The binder covers a patch of an AB hydrolase-1 domain-containing protein from Mycobacteriaceae made up of an exposed strand edge, nonpolar side chains from the neighboring helices, and a stretch rich in glycine and arginine. Every structure and binding effect described here is computed, and none has been measured.

The target sequence: MEYAPGRSIDLFGAPCDPTVLLWHGTQKDARRTVRTLANLLADRGLGVAVPDWDSHSDDGGRSDLLLSVDYARSWSEKPDGLVLVGWSLGGVAAAGLTMDAADHGLVLAHTVCLAGAFMVPDPISGTNVTDRLGGSRARYNASADRYEPADDPDTEGVADVVADHVATAAGVTQAG

The starting design, a 63-residue minibinder: MKKYHVALETEQGITFIIEVELTKEEKEELKNYEVSEKDDEDSSPKQKKVKKKVLKEYRKIFQ

Predicted structure:
Amino acid sequence: MEYAPGRSIDLFGAPCDPTVLLWHGTQKDARRTVRTLANLLADRGLGVAVPDWDSHSDDGGRSDLLLSVDYARSWSEKPDGLVLVGWSLGGVAAAGLTMDAADHGLVLAHTVCLAGAFMVPDPISGTNVTDRLGGSRARYNASADRYEPADDPDTEGVADVVADHVATAAGVTQAG
Amino acid sequence: MKKYHVALETEQGITFIIEVELTKEEKEELKNYEVSEKDDEDSSPKQKKVKKKVLKEYRKIFQ
């Protein structure tokens, strides 16, 4: 599938289910790097849209990311219920767009950032997410057990943990 | 009181961006806080209030 001319997108699951829009990191057109996560999300009953995007393009990937939102909303039967999930730089963009959602006429159900370093500019707004948050960061501690994400989102162990959290937030699996 | 975005990181390193209603003063207090199900004896009353607000919004994600 293409969400714009020459811009590929993979679709998993069904549009009648809650839809995840999943953004890969800084590597150009790297939808394959999050394919394991996309499959695990679909296995849990989510629709998943995974666009290629190019953070090194003239606009830093802004048009790619925004057009992919338009496409995912048009594909989904729940366009105001998108769950936005971003890896690394894709997570920075996800956070930034969430803060700007009203300016874009968007309603997002949840936003999840994976391995994101919010100290870099958001590809969509060009602003610094850390500055915009103004230090509004917190860490939830429910247990002494810790699991740290690997450096590759496509590692099955990391992807399983992420898929569980996202699916629970979207209301398709039992809260743990 | 206004809605502010808060980046909440789970112990698995998964970050949710949530909206929390905070006063300007409460927003200024929020800096890499640890929120938990248990009382935090080292937190001031103002910090405890902010942590409870954040935790309440986090729990709503899973309800």

The binder's second strand pairs with the target's strand at Thr111 and Cys113, while its first strand runs along target residues Ser136 to Tyr140. Each round edits the best design so far, the incumbent. Edited residues always belong to the binder, and the partners they touch belong to the target.

Ala7, in the first strand, makes backbone hydrogen bonds with Ser136 and Ala138. What's your call on Ala7Val: keep, cut, or indifferent? Cut; predicted binding worsens. The binder shifts, and valine meets Phe118 and Leu133 but loses both bonds. Neighboring Val6 and Leu8 lose their target contacts too. A larger side chain may not fit with the strand lying this close.

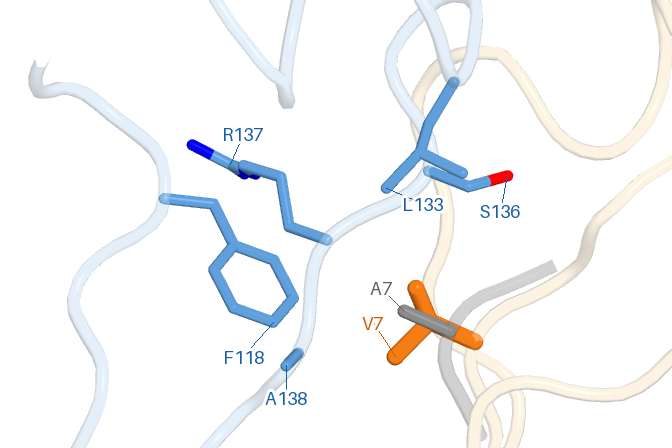
Ala7Val near Phe118, Leu133, Ser136 and Ala138, with the old side chain in gray, the new one in orange and target residues in blue. Each close-up shows one of several predicted models, with close polar atoms joined by dashes; the description keeps to bonds found in a majority of the models.

Leu30, in the first helix, rests against Ser136. True or false: Leu30Lys would boost predicted affinity? False; it goes down. The binder docks another way, with the lysine against Tyr140. A charge is probably a poor substitute for leucine's nonpolar surface here.

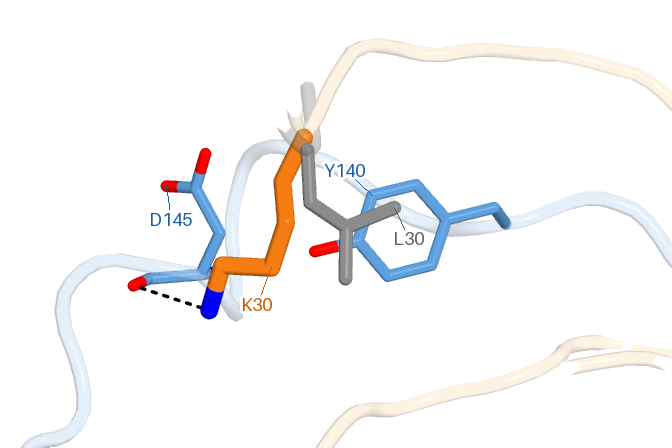
Leu30Lys with target Tyr140 and Asp145, the old binder overlaid on the new pose.

Tyr58, in the second helix, leans on the target's Tyr140. Would Tyr58Ile bind any differently from the incumbent? Yes, more weakly in the prediction. Isoleucine still reaches Tyr140, and binder Phe16 and Phe62 gain contacts, but binder Glu11 loses its hydrogen bond to Ala142. Tyrosine's ring or hydroxyl may supply something a smaller aliphatic group cannot.

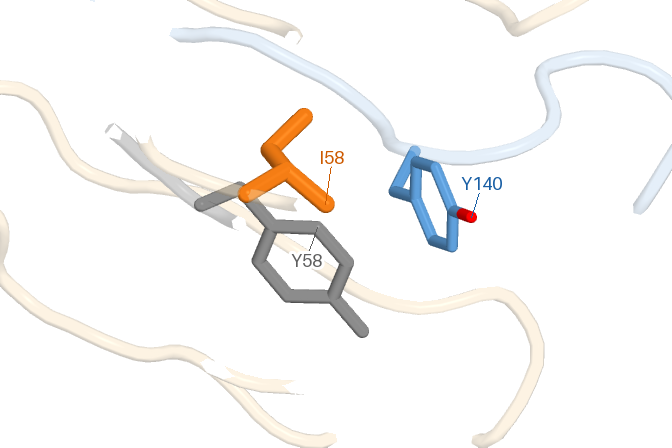
Tyr58Ile beside target Tyr140.

That same Glu11 sits in the loop between the strands, bonded to the Ala142 backbone. Keep, cut, or indifferent on Glu11Thr? Cut; modelled binding gets worse. Threonine touches Asn141 without replacing the bond, perhaps because it is too short. Binder Lys27 also loses its hydrogen bond to Leu133.

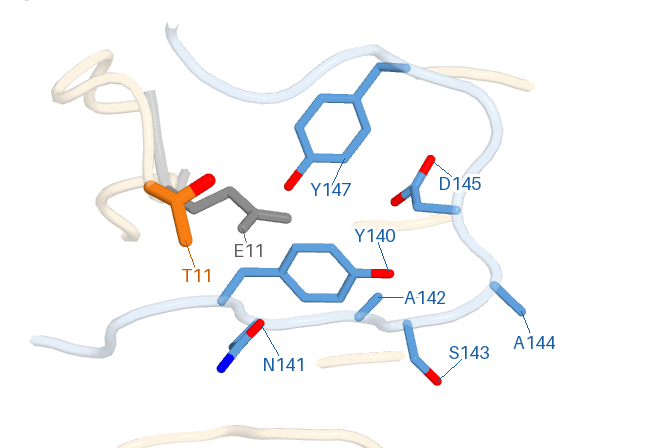
Glu11Thr beside the target stretch from Tyr140 to Tyr147.

Leu8, in the first strand, nestles against Ala138 and Tyr140. True or false: Leu8Thr would raise affinity? False; predicted affinity falls sharply. The binder sits differently, and threonine finds no lasting partner. A short, polar side chain likely cannot provide the nonpolar cover that helped hold this strand in place.

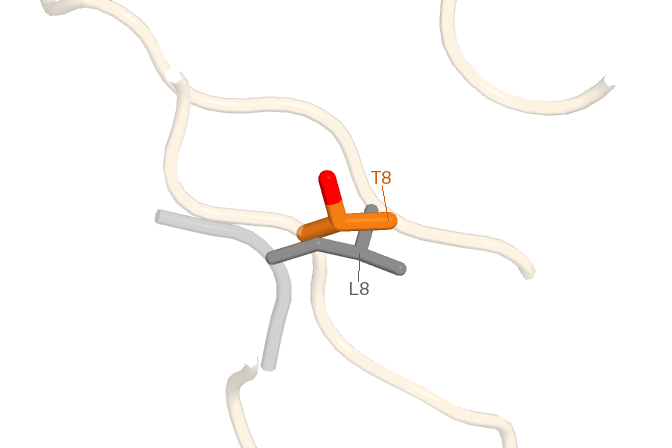
Leu8Thr, with the old binder overlaid on the new pose and no target residue near enough to draw.

Phe62, near the end of the second helix, contacts Thr168 and Ala169. Would Phe62Trp change how well the binder holds on? Yes, it is expected to bind more weakly. The binder reorients, placing tryptophan against Phe118, Thr130 and Leu133. The bigger ring may be too much for the original spot.

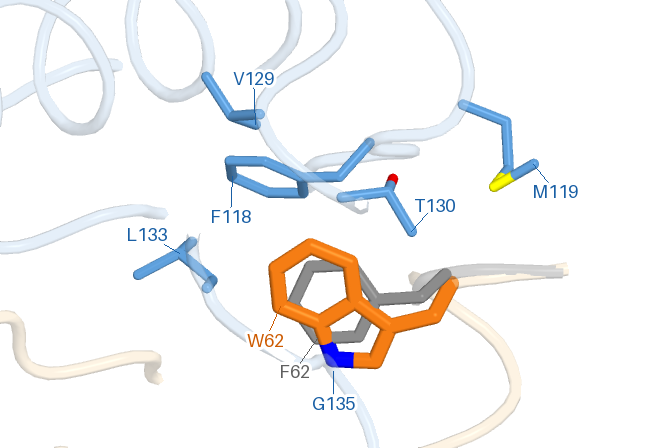
Phe62Trp near target Phe118, Thr130 and Leu133, the old binder overlaid on the new pose.

Ile17, in the second strand, fits among Ala95, Thr98, Thr111, Cys113 and Phe118, and pairs its backbone with Thr111. What's the call on Ile17Pro? Cut; predicted binding is far worse. No reliable arrangement of the complex emerges, so there are no new contacts to read. Proline lacks the backbone NH used in strand pairing, and probably cannot fill the pocket as isoleucine does.

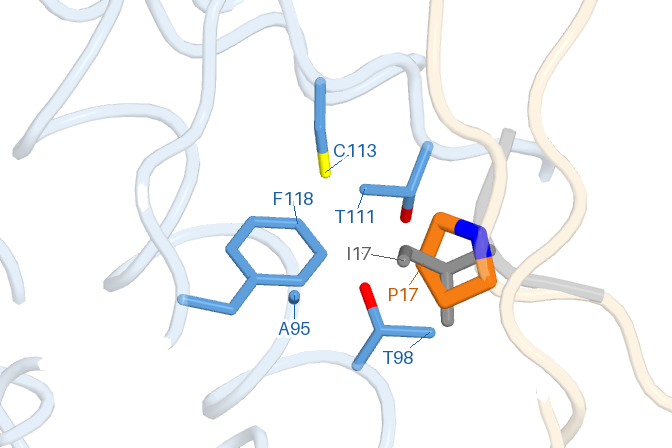
Ile17Pro with target Ala95, Thr98, Thr111, Cys113 and Phe118.

Back to Ala7 and its backbone bonds with Ser136 and Ala138. True or false: Ala7Lys would strengthen binding? False; computed affinity drops. In a new binding arrangement, lysine bonds backbone to backbone with Ser143 and touches His165. Valine and lysine differ chemically, yet both give up the original pairing, which suggests that alanine's small size matters.

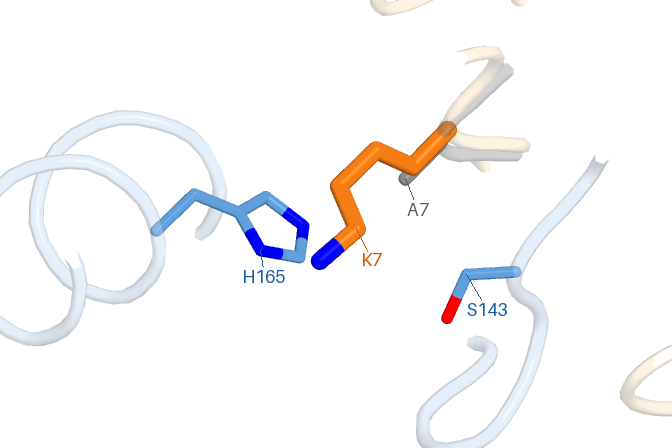
Ala7Lys with target Ser143 and His165, the old binder overlaid on the new pose.

Ile17 fills its largely nonpolar pocket while pairing with Thr111. Would Ile17Asn bind any differently? Yes, more weakly by prediction. The binder repositions so that asparagine pairs with Cys113 and touches Leu114. Asparagine keeps the backbone NH that proline lacks, but its polar amide is presumably ill suited to the pocket.

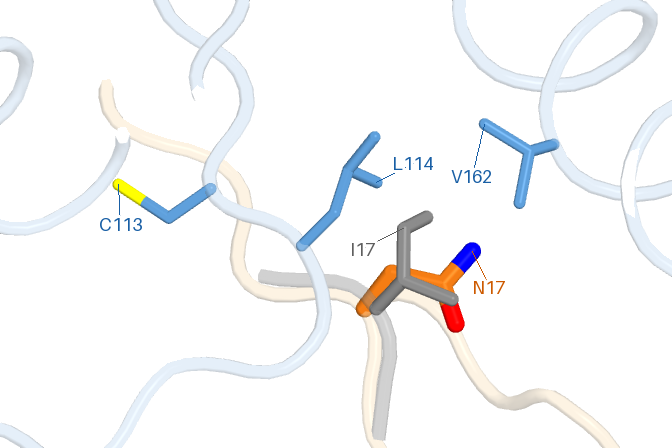
Ile17Asn with target Cys113, Leu114 and Val162, the old binder overlaid on the new pose.

Leu55, in the second helix, is another residue lying against Tyr140. Keep, cut, or indifferent on Leu55His? Cut; expected binding declines. The binder settles into another orientation, where histidine only grazes Ser136 and Ala138. A polar ring seems a poor replacement for leucine in the nonpolar cluster around Tyr140.

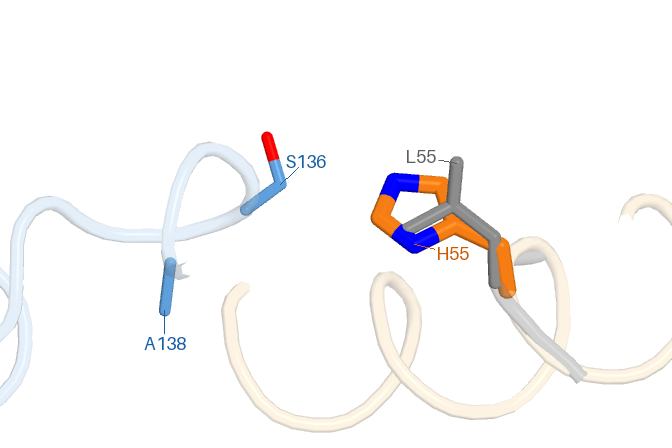
Leu55His with target Ser136 and Ala138, the old binder overlaid on the new pose.

Leu30 still has Ser136 as its partner. True or false: Leu30Asp would improve affinity? False; the modelled affinity goes down. The docking changes, and aspartate just brushes Tyr140. Since charges of both signs do worse, the loss of leucine's nonpolar bulk is the likelier cause.

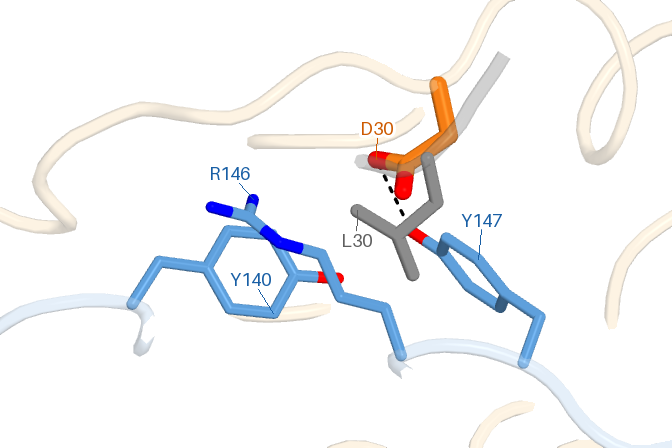
Leu30Asp with target Tyr140, Arg146 and Tyr147, the old binder overlaid on the new pose.

Consider Ile17 again, tucked between Ala95, Cys113, Phe118 and their neighbors. Would Ile17Tyr make any difference to binding? Yes, it is predicted to be far weaker. The complex has no trustworthy placement, and tyrosine is plausibly too large for the pocket. Together, the substitutions here point to a need for a medium-sized nonpolar side chain on an ordinary strand backbone.

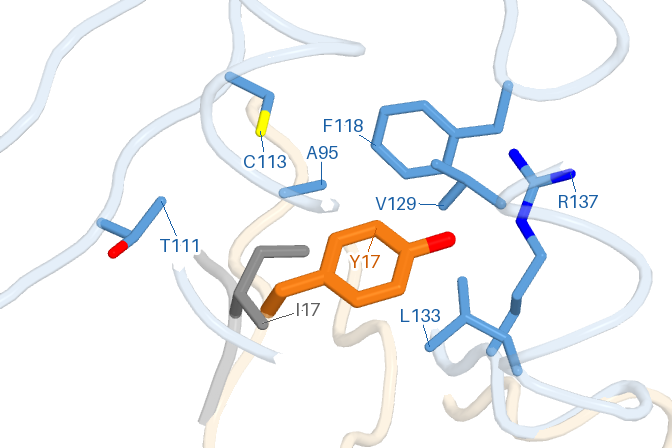
Ile17Tyr overlaid on the earlier design's pose, near target Ala95, Thr111, Cys113 and Phe118.

Glu34, in the loop after the first helix, hydrogen-bonds to Asn141. Your call on Glu34Thr? Keep; predicted binding improves, and this becomes the incumbent. Threonine bonds to the Arg137 backbone and the binder shifts. In its first strand, His5 now pairs with Gly134, Val6 touches Gly134 and Ala7 meets Leu133, replacing their contacts with Ser136 and Ala138. The shorter side chain may allow a better alignment, so Ala7's original bonds are evidently not indispensable.

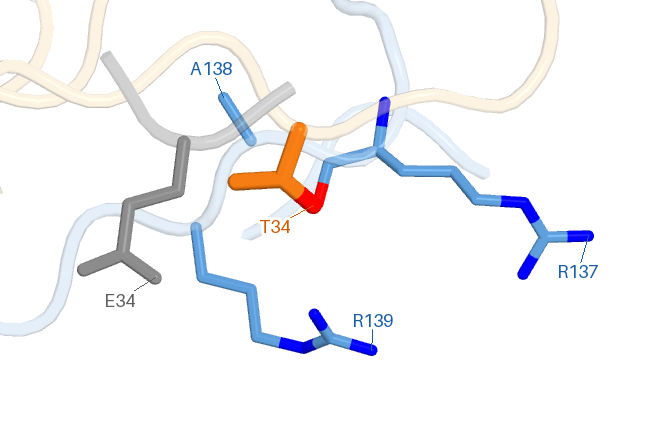
Glu34Thr with target Arg137, Ala138 and Arg139, the old binder overlaid on the new pose.

In the new incumbent, the loop residue Tyr33 only skims Gly135, Ser136 and Arg137. True or false: adding Tyr33Val would boost affinity? False; predicted affinity plunges. The binder adopts another orientation, leaving valine in faint contact with Ala142. Such light contacts don't explain so large a loss, though tyrosine might support the binder's own loop.

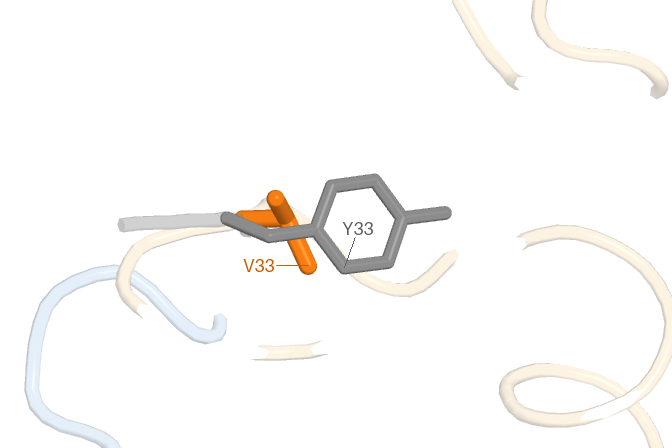
Tyr33Val, with the old binder overlaid on the new pose and no target residue within drawing range.

Lys27, in the first helix, now hydrogen-bonds to the Asp131 backbone. Would Lys27Tyr bind any differently from the incumbent? No, essentially no differently in the prediction, so lysine stays. Tyrosine bonds to the backbones of Asp131, Arg132 and Leu133 and lies against Leu133 and Gly134, while binder Thr34 picks up Ala138. The added contacts bring no clear gain, perhaps because those polar groups must shed water to form their bonds.

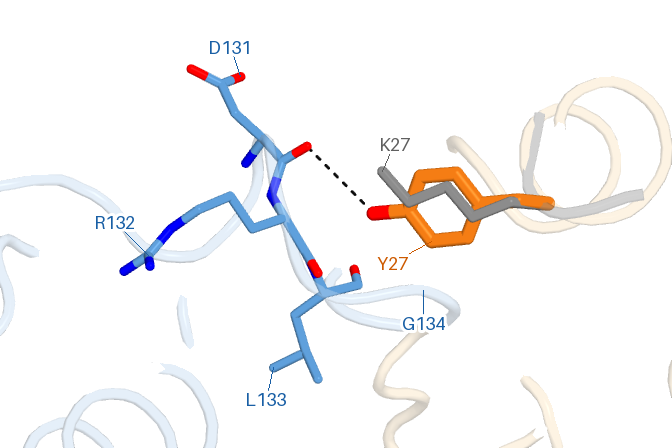
Lys27Tyr with target Asp131, Arg132, Leu133 and Gly134.

With Lys27 still bonded to Asp131, is Lys27Phe a keep, a cut, or indifferent? Keep; computed binding improves, and the new incumbent carries it alongside Glu34Thr. The ring lies across Arg132, Leu133 and Gly134. Binder Lys31 gains contact with Asp131, and binder Phe62 with His165. Phenylalanine differs from tyrosine only by a hydroxyl, so it probably covers this stretch without the cost of burying a polar group.

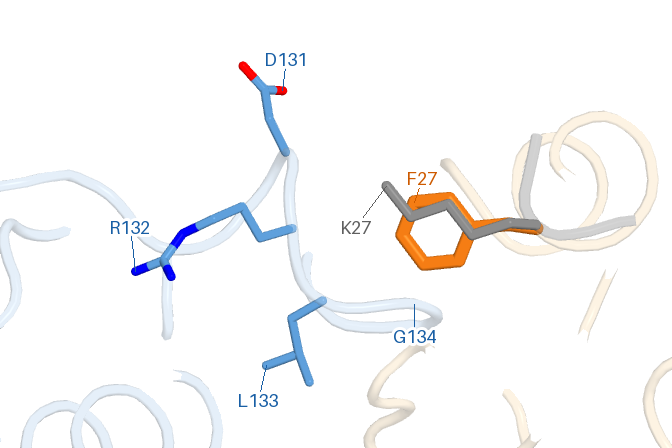
Lys27Phe with target Asp131, Arg132, Leu133 and Gly134.

In this incumbent, Tyr58 hydrogen-bonds to His165. True or false: Tyr58Gln would increase affinity? False; expected affinity falls steeply. The binder docks differently, and glutamine keeps no stable hold on the target. Neither nonpolar isoleucine nor polar glutamine replaces tyrosine, which suggests the aromatic ring matters, although the two were tried in different incumbents.

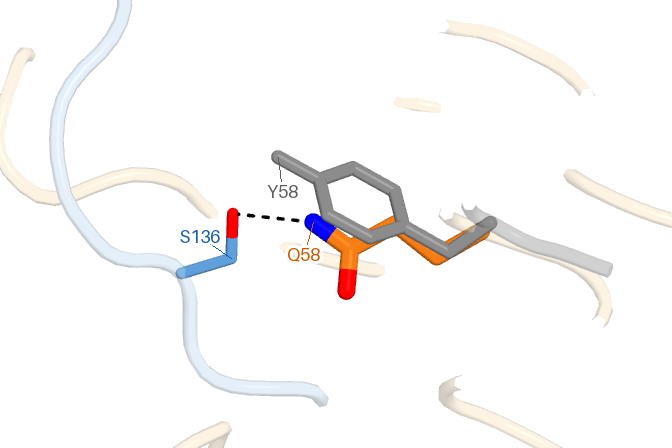
Tyr58Gln with target Ser136, the old binder overlaid on the new pose.

The best design overall is Glu34Thr + Lys27Phe. It is predicted to bind far better than the starting design, and its interface is modelled with confidence.

Its sequence: MKKYHVALETEQGITFIIEVELTKEEFEELKNYTVSEKDDEDSSPKQKKVKKKVLKEYRKIFQ

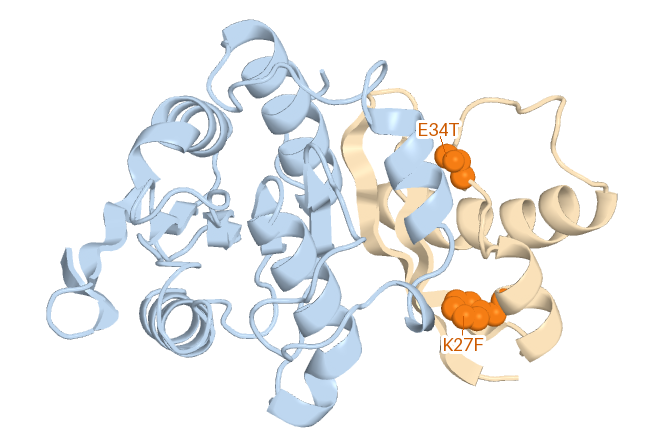
The whole final complex, with the target in pale blue, the binder in pale orange and the side chains that differ from the start as orange spheres.

What does this target want from a binder? The predictions favor a strand that pairs with its exposed edge, binder Thr15 with Cys113 and binder Ile17 with Thr111. Ile17 also fills the pocket by Ala95 and Leu133, where a medium-sized aliphatic side chain appears to fit best. Binder Ile14, Phe16, Ile61 and Phe62 cover the target's strand and its helix from Val161 to Ala169, while binder Tyr58 bonds to His165. Of those, only positions 58 and 62 were edited, and both favor their original rings.

Along the target's Asp131 to Ala138, the predictions favor backbone pairing with Gly134 through binder His5 and a small Ala7, a nonpolar ring at position 27, leucine at 30 and a short threonine at 34. Binder Lys31 adds a salt bridge to Asp131.

They disfavor proline, asparagine or tyrosine at 17, extra bulk at 7 or 62, and charge at 30. Replacing binder Leu8, Glu11, Tyr33 or Leu55 also lowered predicted binding in earlier designs, so these deserve caution even though they are not among the final design's main contacts.